Interviewer: The target is a YdcH family protein from Thioclava, and the 83 residues used here may be only one domain of it. Its sequence is: MTEHLHTLSVEFPAYRVQLRELKAADPHAARLMEEYEAINEQVQRAMEGVQPIEALAEVDLRKKRAMLKDQIARALAQEVTAA
The binder is an antibody Fv, a VH paired with a VL, and the starting design is: VH: QVQLPESGPRLVKPSETLSLTCSVSGESVSSSKYDWTWIRQHPGKGLEWIGNIKHDGSTNYSPSLKTRLTISIDTSKNQFYLRLNSATAADTAVYYCAREQLYKRKSGTLLAVTDVWGQGTTVTVSS VL: DIVMTQSPLSLPVTPGEPASISCRSSQSIDESNLNRHVDWYLQKPGQSPQLLIYLAPRRASGVPDRFSGSGSGTYFTLKISRVEAEDVGVYYCMQSDGTLYTFGQGTKVEIK

Predicted starting complex, target first:
Amino acid sequence: MTEHLHTLSVEFPAYRVQLRELKAADPHAARLMEEYEAINEQVQRAMEGVQPIEALAEVDLRKKRAMLKDQIARALAQEVTAA
Amino acid sequence: QVQLPESGPRLVKPSETLSLTCSVSGESVSSSKYDWTWIRQHPGKGLEWIGNIKHDGSTNYSPSLKTRLTISIDTSKNQFYLRLNSATAADTAVYYCAREQLYKRKSGTLLAVTDVWGQGTTVTVSS
Amino acid sequence: DIVMTQSPLSLPVTPGEPASISCRSSQSIDESNLNRHVDWYLQKPGQSPQLLIYLAPRRASGVPDRFSGSGSGTYFTLKISRVEAEDVGVYYCMQSDGTLYTFGQGTKVEIK
């Protein structure tokens, strides 16, 4: 149940406002978030059996999802600075 | 190190004006990095925000107090002030002054966080 | 105006066990106003309040990592993974939109 909910709001529950603001203000972060959501949808479809893929390909998608999550976390850490 | 001692009369008679001073050291009240705020705590109760003043002199006041409330700043003395007119027993509280550190999102949105508090001063409104 | 409602109001704890405090806002914090945020404060007995969590979930300087904040929309949580005796006091959530600041009622944490 929780596995198919790897959305950014689930993965960064305390950063919902910051994610929205960052996406609107930072085109690079927006591309990362869009790519993350696209890859997460592919992984969820594979896990549910809707669109089966080869096991090594699923591993590669999960690795890329984790890499994108790390990049988004780094962007979130820099989203707010002391004035 | 920033310090924010509160001072003023500890006893105020009903209908008179409650007046407090926050003397800021370690920072300038005119710095664009900070806003300055008053918060109070009634006996045995929780925290209540009163209002703030920005370095440019603009203010925001709690709706419940705004008709009686004036917050002002004196950059030459590095102080800011609370005046609450027509005091009643309901104004008896510990009064805190505090600093708000400003933050900026990448979008340009400004956010204020109350990060440094004074020690508090008790004001009693009693006949 | 936004009302912040804390639960529980009294929280007796055993040292070493987890604790959780919630704060519910009467309006969504993250739907219509990007300058809205939630902060958490601890007032230890006889002391002024101190900042614990700012622009949730960020921890203030010197705050141990056993404290964490989370939440969005109308529901926010402060968790203590392992309560220590020094954690007693009253915890407050606070919402700000830059012009109006609202505290929750406070949650008194004490050793049972």
Which part of the target is the binder meant to hold?

Designer: Two stretches that lie side by side. One is helical, running from about Ala14 to Asp26. The other is the C-terminal end, from Leu76 to Ala83, where a helix gives way to a short strand. The surface mixes acidic side chains (Glu21, Asp26, Glu79) with greasy or small ones (Leu22, Val80, Ala82). All the structures and outcomes we discuss are model predictions; none has been measured in an experiment. Residues are numbered sequentially along each chain, not by an antibody scheme.

Interviewer: What does the starting design touch there?

Designer: The model doesn't settle on a binding position for it, so its contacts can't be listed. It is simply the first incumbent.

Interviewer: The first swap is VH Gln101→Gly, in CDR-H3. What changes?

Designer: Gln101 has no dependable contact to lose. The swap is predicted to be tolerated, with essentially no change, so the incumbent stays. Gly101 has no settled contact either, and nothing in the model explains the result further.

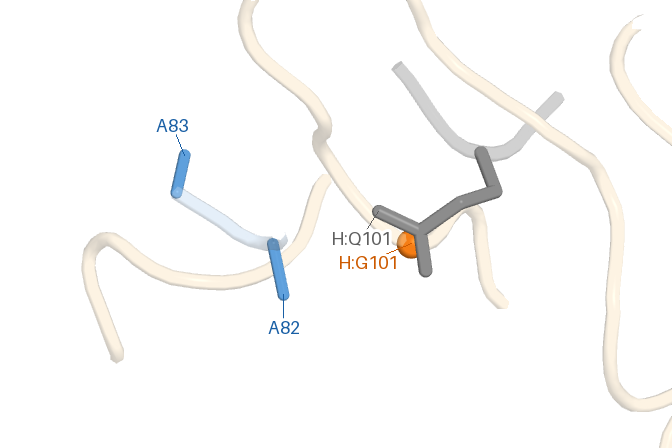
Close-up of VH Gln101→Gly near target Ala82 and Ala83, with the old side chain in gray, the new one in orange and the target's residues in blue. Here and below, any dashes link polar atoms that lie close in one sampled model; the text goes by what most predictions agree on, which may be fewer bonds.

Interviewer: Next is a pair, VH Arg105→Leu / VL Glu31→Leu, in CDR-H3 and CDR-L1.

Designer: Again, neither old residue has a contact we can trust. The pair is predicted to be damaging, and the incumbent stays. The new leucines have no reliable placement. Losing the positive charge of Arg105 opposite an acidic surface may contribute, but the two swaps can't be separated.

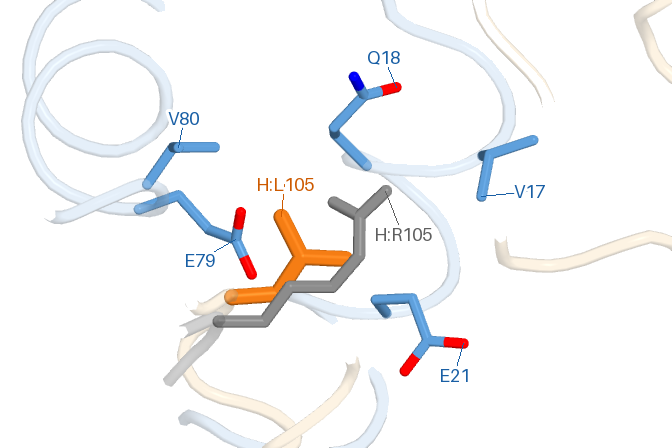
Close-up of VH Arg105→Leu, with target residues Val17, Gln18, Glu21, Glu79 and Val80.

Interviewer: And VH Lys104→Leu / VL Arg36→Glu?

Designer: One sits in CDR-H3, the other in CDR-L1, and the contacts of both are still undefined. This variant is also predicted to be damaging, so it is dropped. The new residues remain unplaced. Both swaps remove positive charge, and one adds negative charge, which may suit an acidic target poorly.

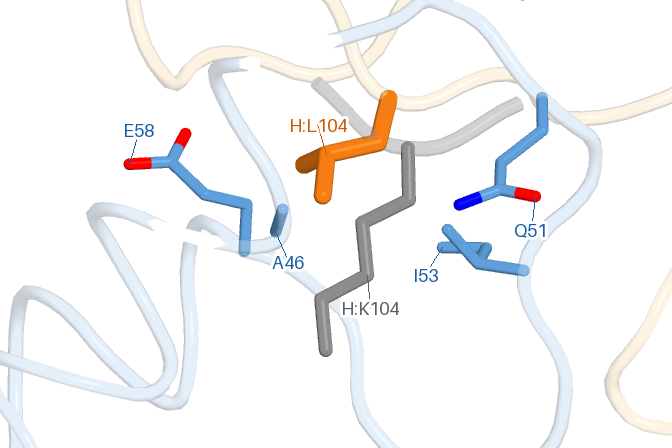
Close-up of VH Lys104→Leu, the old binder laid onto the new pose, with target residues Ala46, Gln51, Ile53 and Glu58.

Interviewer: Now VH Tyr103→Phe / VL Leu34→Lys, again CDR-H3 with CDR-L1.

Designer: The old residues have no defined contacts. Together the swaps are predicted to be advantageous, and this variant becomes the incumbent. The model now places VH Phe103 against target Val80, Thr81 and Ala82, and VL Lys34 against Glu21. An aromatic ring on a small, largely greasy patch and a positive charge beside a glutamate both make sense, but the pair doesn't show which matters more.

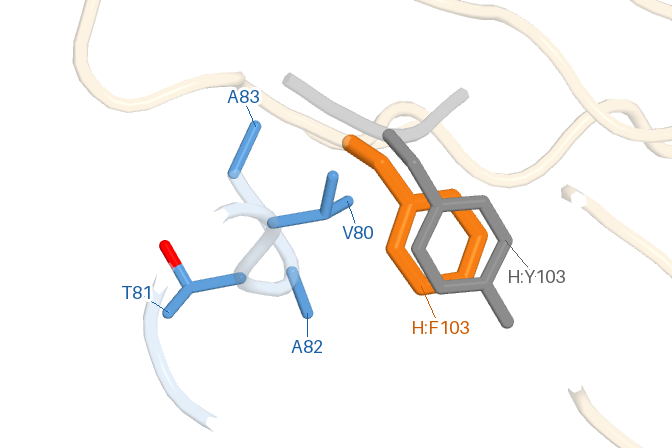
Close-up of VH Tyr103→Phe, with target residues Val80, Thr81, Ala82 and Ala83.

Interviewer: VL Ala56→Thr, in CDR-L2, is a single swap. What does the alanine do?

Designer: Its backbone hydrogen-bonds to target Gln18. The swap is predicted to be tolerated, about level with the incumbent, which stays. Thr56 keeps that backbone bond, plausibly because the bond doesn't rely on the side chain. Elsewhere, VL Arg58 gains a salt bridge with Glu79, while VH Arg105 loses its packing on Glu21.

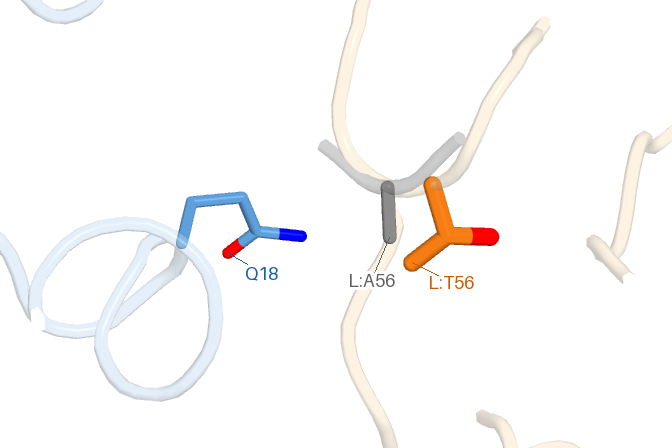
Close-up of VL Ala56→Thr, with target residue Gln18.

Interviewer: Then VH Phe103→Tyr / VL Leu55→Tyr. The first restores the original VH residue.

Designer: Phe103 lies on Val80, Thr81 and Ala82, and Leu55, in CDR-L2, makes a backbone hydrogen bond to Gln18. The pair is predicted to be advantageous and becomes the incumbent. Tyr103 covers the same three residues as Phe103. Tyr55 keeps the backbone bond and adds side-chain packing on Gln18 and Val80, so its larger aromatic surface may help. Other contacts shift too: VH Arg105 trades packing on Glu21 for a salt bridge with it, VH Lys106 gives up a salt bridge with Asp26 and packs on Leu22, and VL Arg58 hydrogen-bonds to Gln18. The credit stays shared.

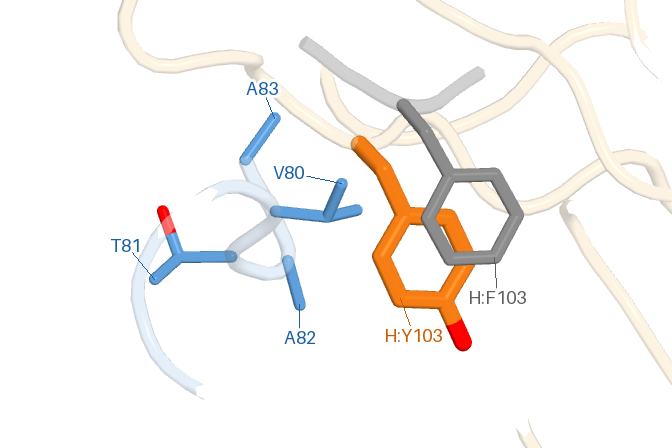
Close-up of VH Phe103→Tyr, with target residues Val80, Thr81, Ala82 and Ala83.

Interviewer: What about VL Tyr55→Pro?

Designer: It replaces the tyrosine that packs on Gln18 and Val80 and holds Gln18 through its backbone. Alone, it is predicted to be damaging, and the incumbent stays. Pro55 keeps no lasting contact with the target. VH Arg105 also loses its salt bridge with Glu21, though it packs on Glu79, and VL Arg58 loses its bond to Gln18. The likely reason is the loss of the aromatic side chain.

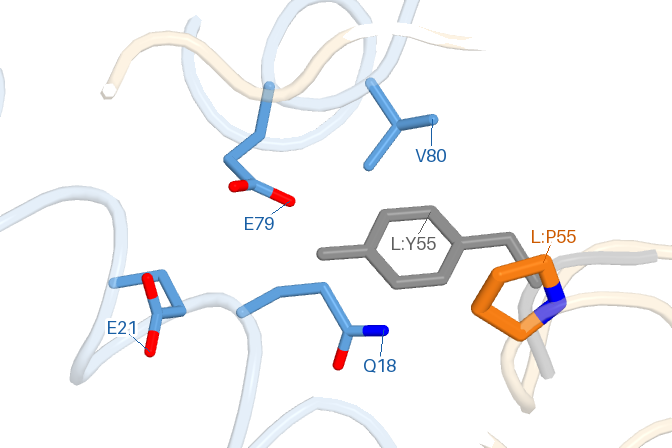
Close-up of VL Tyr55→Pro, with target residues Gln18, Glu21, Glu79 and Val80.

Interviewer: Next, both arginines change: VH Arg105→Ala / VL Arg58→Ile.

Designer: Arg105 forms salt bridges with Glu21 and Glu79. Arg58, in CDR-L2, has a salt bridge with Glu79, hydrogen bonds to Gln18 and to the backbone of Leu76, and packing on Val80. Replacing both is predicted to be severely damaging, and the incumbent stays. The model no longer finds a settled binding position. Two positive charges facing glutamates disappear at once, which may be the cause, but the pair hides each one's share.

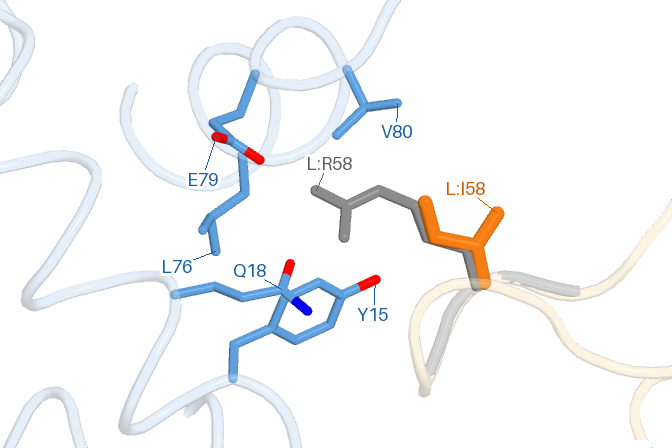
Close-up of VL Arg58→Ile, the variant laid onto the earlier design's pose, with target residues Tyr15, Gln18, Leu76, Glu79 and Val80.

Interviewer: VH Lys33→Arg is in CDR-H1. Does Lys33 do much?

Designer: It only grazes target Ala83. The swap is predicted to be tolerated, with no real change, and isn't carried forward. Arg33 rests more fully on Ala83, but so small a residue probably offers little to gain, and the positive charge is the same.

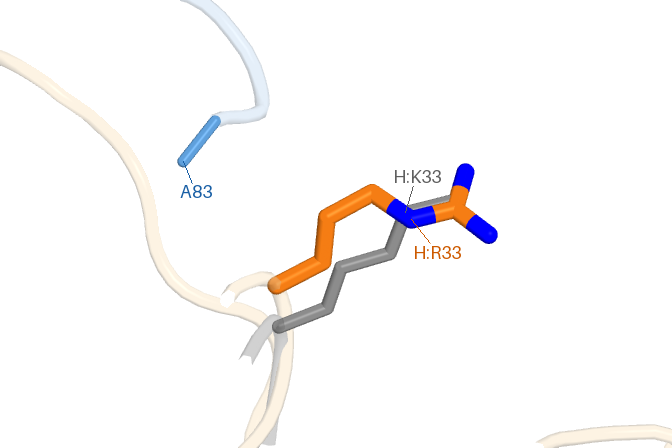
Close-up of VH Lys33→Arg, with target residue Ala83.

Interviewer: Now VL Arg58→Met, on its own.

Designer: This gives up the salt bridge with Glu79 and the hydrogen bonds to Gln18 and the Leu76 backbone. It is nevertheless predicted to be tolerated, roughly equal to the incumbent, which stays. Met58 keeps only the packing on Val80, and the backbone bond from VL Ala56 to Gln18 disappears. Greasy contact with Val80 may offset the lost polar contacts.

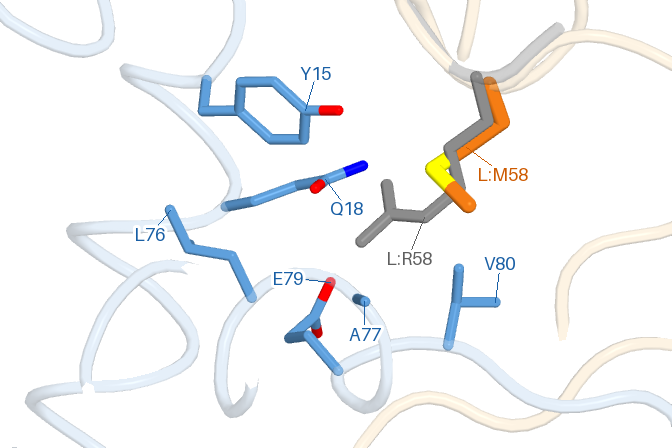
Close-up of VL Arg58→Met, with target residues Tyr15, Gln18, Leu76, Ala77, Glu79 and Val80.

Interviewer: VH Lys106→Leu, back in CDR-H3?

Designer: Lys106 packs on Leu22 and Glu79, and its backbone bonds to the backbone of Glu79. This single swap is predicted to be severely damaging, so the incumbent stays. Leu106 has no reliable placement. Losing a positive charge beside Glu79 is a plausible reason.

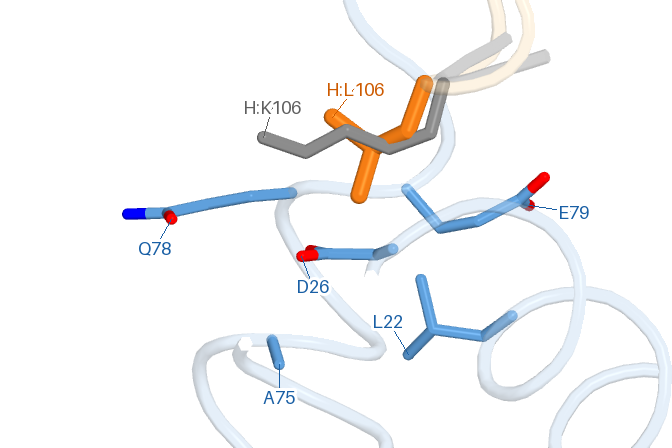
Close-up of VH Lys106→Leu, the variant laid onto the earlier design's pose, with target residues Leu22, Asp26, Ala75, Gln78 and Glu79.

Interviewer: Two CDR-H3 swaps follow, VH Tyr103→Arg / VH Ser107→Ala.

Designer: Tyr103 covers Val80, Thr81 and Ala82, while Ser107 makes only slight contact with Ala25. The variant is predicted to be severely damaging and is set aside. Neither new residue is placed with confidence. A charged side chain probably suits Tyr103's patch less well than an aromatic ring, though Ser107→Ala can't be excluded as a contributor.

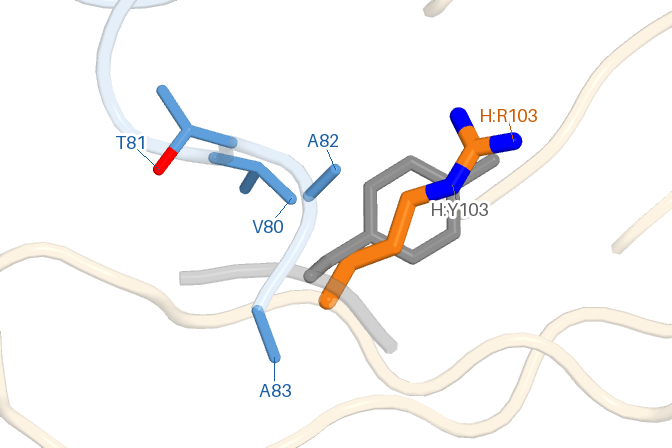
Close-up of VH Tyr103→Arg, with target residues Val80, Thr81, Ala82 and Ala83.

Interviewer: And VH Lys104→Ser / VL Arg58→Trp?

Designer: Lys104 bonds backbone to backbone with Thr81. Arg58 has the polar contacts and Val80 packing already described. The pair is predicted to be severely damaging, and the incumbent stays. Both new residues lose any settled position, and the contacts don't reveal which swap is responsible.

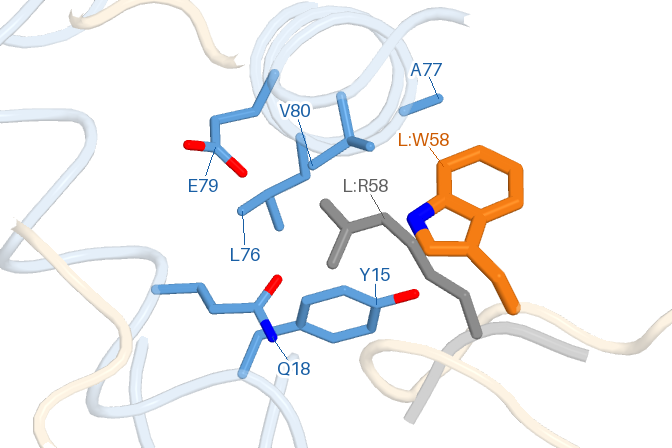
Close-up of VL Arg58→Trp, the variant laid onto the earlier design's pose, with target residues Tyr15, Gln18, Leu76, Ala77, Glu79 and Val80.

Interviewer: Lys104 changes again in VH Lys104→Val / VL Tyr55→Leu.

Designer: At stake are Lys104's backbone bond with Thr81 and Tyr55's contacts with Gln18 and Val80. The outcome is predicted to be severely damaging, and the incumbent holds. Neither new residue is reliably placed. Losing Tyr55's aromatic surface may contribute, but the effect of Val104 can't be isolated.

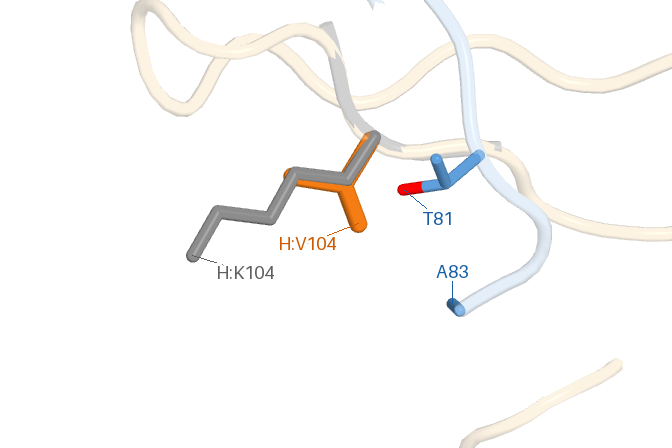
Close-up of VH Lys104→Val, the variant laid onto the earlier design's pose, with target residues Thr81 and Ala83.

Interviewer: VL Arg58→Tyr puts an aromatic residue at 58, this time alone.

Designer: It removes the same arginine contacts with Gln18, Leu76, Glu79 and Val80. It is predicted to be advantageous and becomes the incumbent. Tyr58 packs on Tyr15, Gln18 and Val80 and still hydrogen-bonds to the backbone of Leu76. VH Arg105 now packs on Glu21 and VL Pro57 on Gln18, while VL Ala56 loses its backbone bond to Gln18. Broad aromatic contact plus a polar group probably outweighs the lost salt bridge.

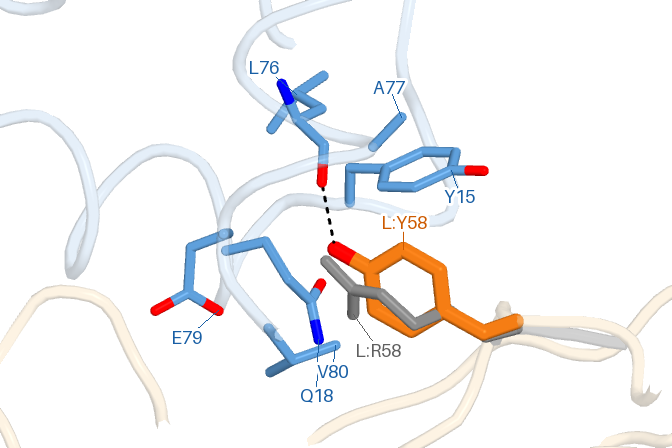
Close-up of VL Arg58→Tyr, with target residues Tyr15, Gln18, Leu76, Ala77, Glu79 and Val80.

Interviewer: Next, VH Tyr103→Ile / VL Tyr55→Asn.

Designer: Tyr103 packs on Thr81 and Ala82. Tyr55 packs on Gln18, Glu79 and Val80, hydrogen-bonds to Glu79, and bonds to Gln18 through its backbone. Replacing both is predicted to be severely damaging, and the incumbent stays. The new residues have no settled contacts. Two aromatic rings are lost together, a likely but undivided cause.

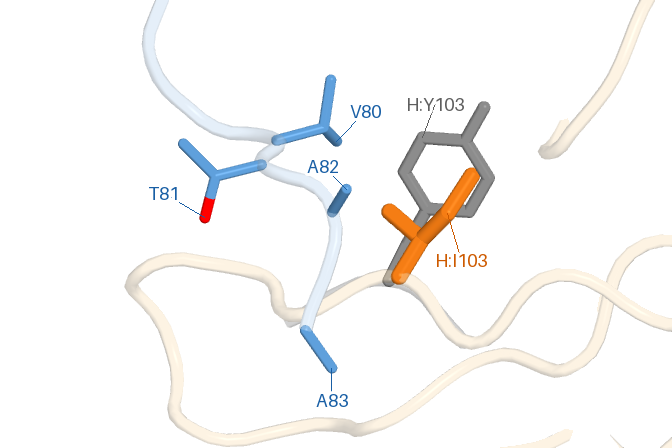
Close-up of VH Tyr103→Ile, with target residues Val80, Thr81, Ala82 and Ala83.

Interviewer: And VL Ala56→Val?

Designer: In the incumbent, Ala56 has no lasting contact. The swap is predicted to be advantageous, and the variant becomes the incumbent. Val56 makes a backbone bond to Gln18, but Tyr55 loses its own, and Pro57 no longer packs on Gln18. That looks like a trade, so the contacts don't clearly explain the gain.

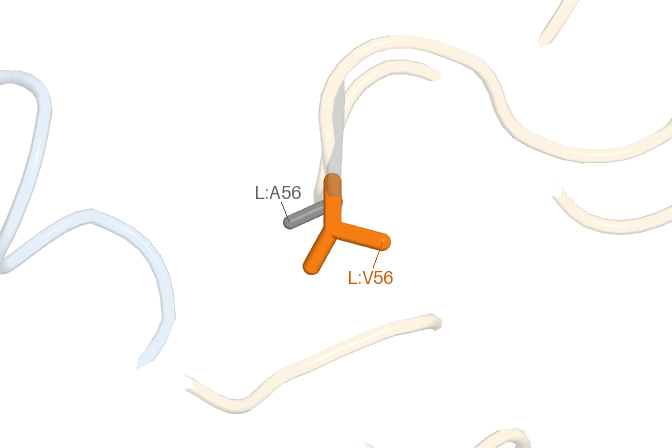
Close-up of VL Ala56→Val, with no target residue close enough to be drawn.

Interviewer: Which design stands at the end?

Designer: That last variant is the overall best, predicted to be far more advantageous than the start, with a confidently modelled interface. Its VH matches the starting VH, since position 103 returns to tyrosine. Its VL carries Leu34→Lys, Leu55→Tyr, Ala56→Val and Arg58→Tyr.
The final design is: VH: QVQLPESGPRLVKPSETLSLTCSVSGESVSSSKYDWTWIRQHPGKGLEWIGNIKHDGSTNYSPSLKTRLTISIDTSKNQFYLRLNSATAADTAVYYCAREQLYKRKSGTLLAVTDVWGQGTTVTVSS VL: DIVMTQSPLSLPVTPGEPASISCRSSQSIDESNKNRHVDWYLQKPGQSPQLLIYYVPYRASGVPDRFSGSGSGTYFTLKISRVEAEDVGVYYCMQSDGTLYTFGQGTKVEIK

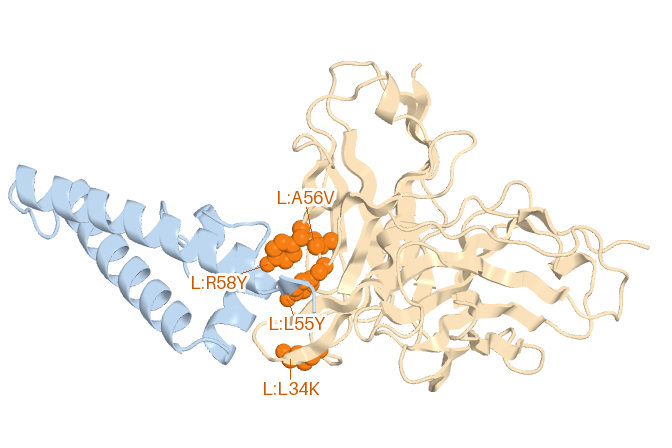
The whole final complex, with the target in pale blue, the binder in pale orange and the side chains that differ from the start as orange spheres.

Interviewer: So what does this target want from a binder?

Designer: The predictions favor a CDR-H3 that runs along the target's C-terminal strand, with CDR-L2 covering Gln18 and Val80. At VH 103 they favor an aromatic residue against Val80, Thr81 and Ala82. Tyrosine and phenylalanine both appear in advantageous variants, while arginine and isoleucine appear only in damaging pairs.

VH 105 and 106 seem to want positive charge near Glu21 and Glu79. The evidence is firmer for Lys106, where leucine fails alone; Arg105 was only replaced alongside other swaps. Lys104 is best kept, though its replacements also came in pairs and its modelled contact is through the backbone.

In VL, position 55 favors tyrosine, and proline is damaging there by itself. Position 58 also favors tyrosine; arginine and methionine are about equal behind it, and isoleucine and tryptophan remain unresolved. Position 56 accepts threonine and does better with valine, for reasons that stay unclear. Lysine at VL 34 arrives in an advantageous pair, but its own value is unproven.

The things to avoid are stripping positive charge from CDR-H3 and giving up the aromatic side chains at VH 103 and VL 55. VH 33, at the edge, matters little in the one swap tried.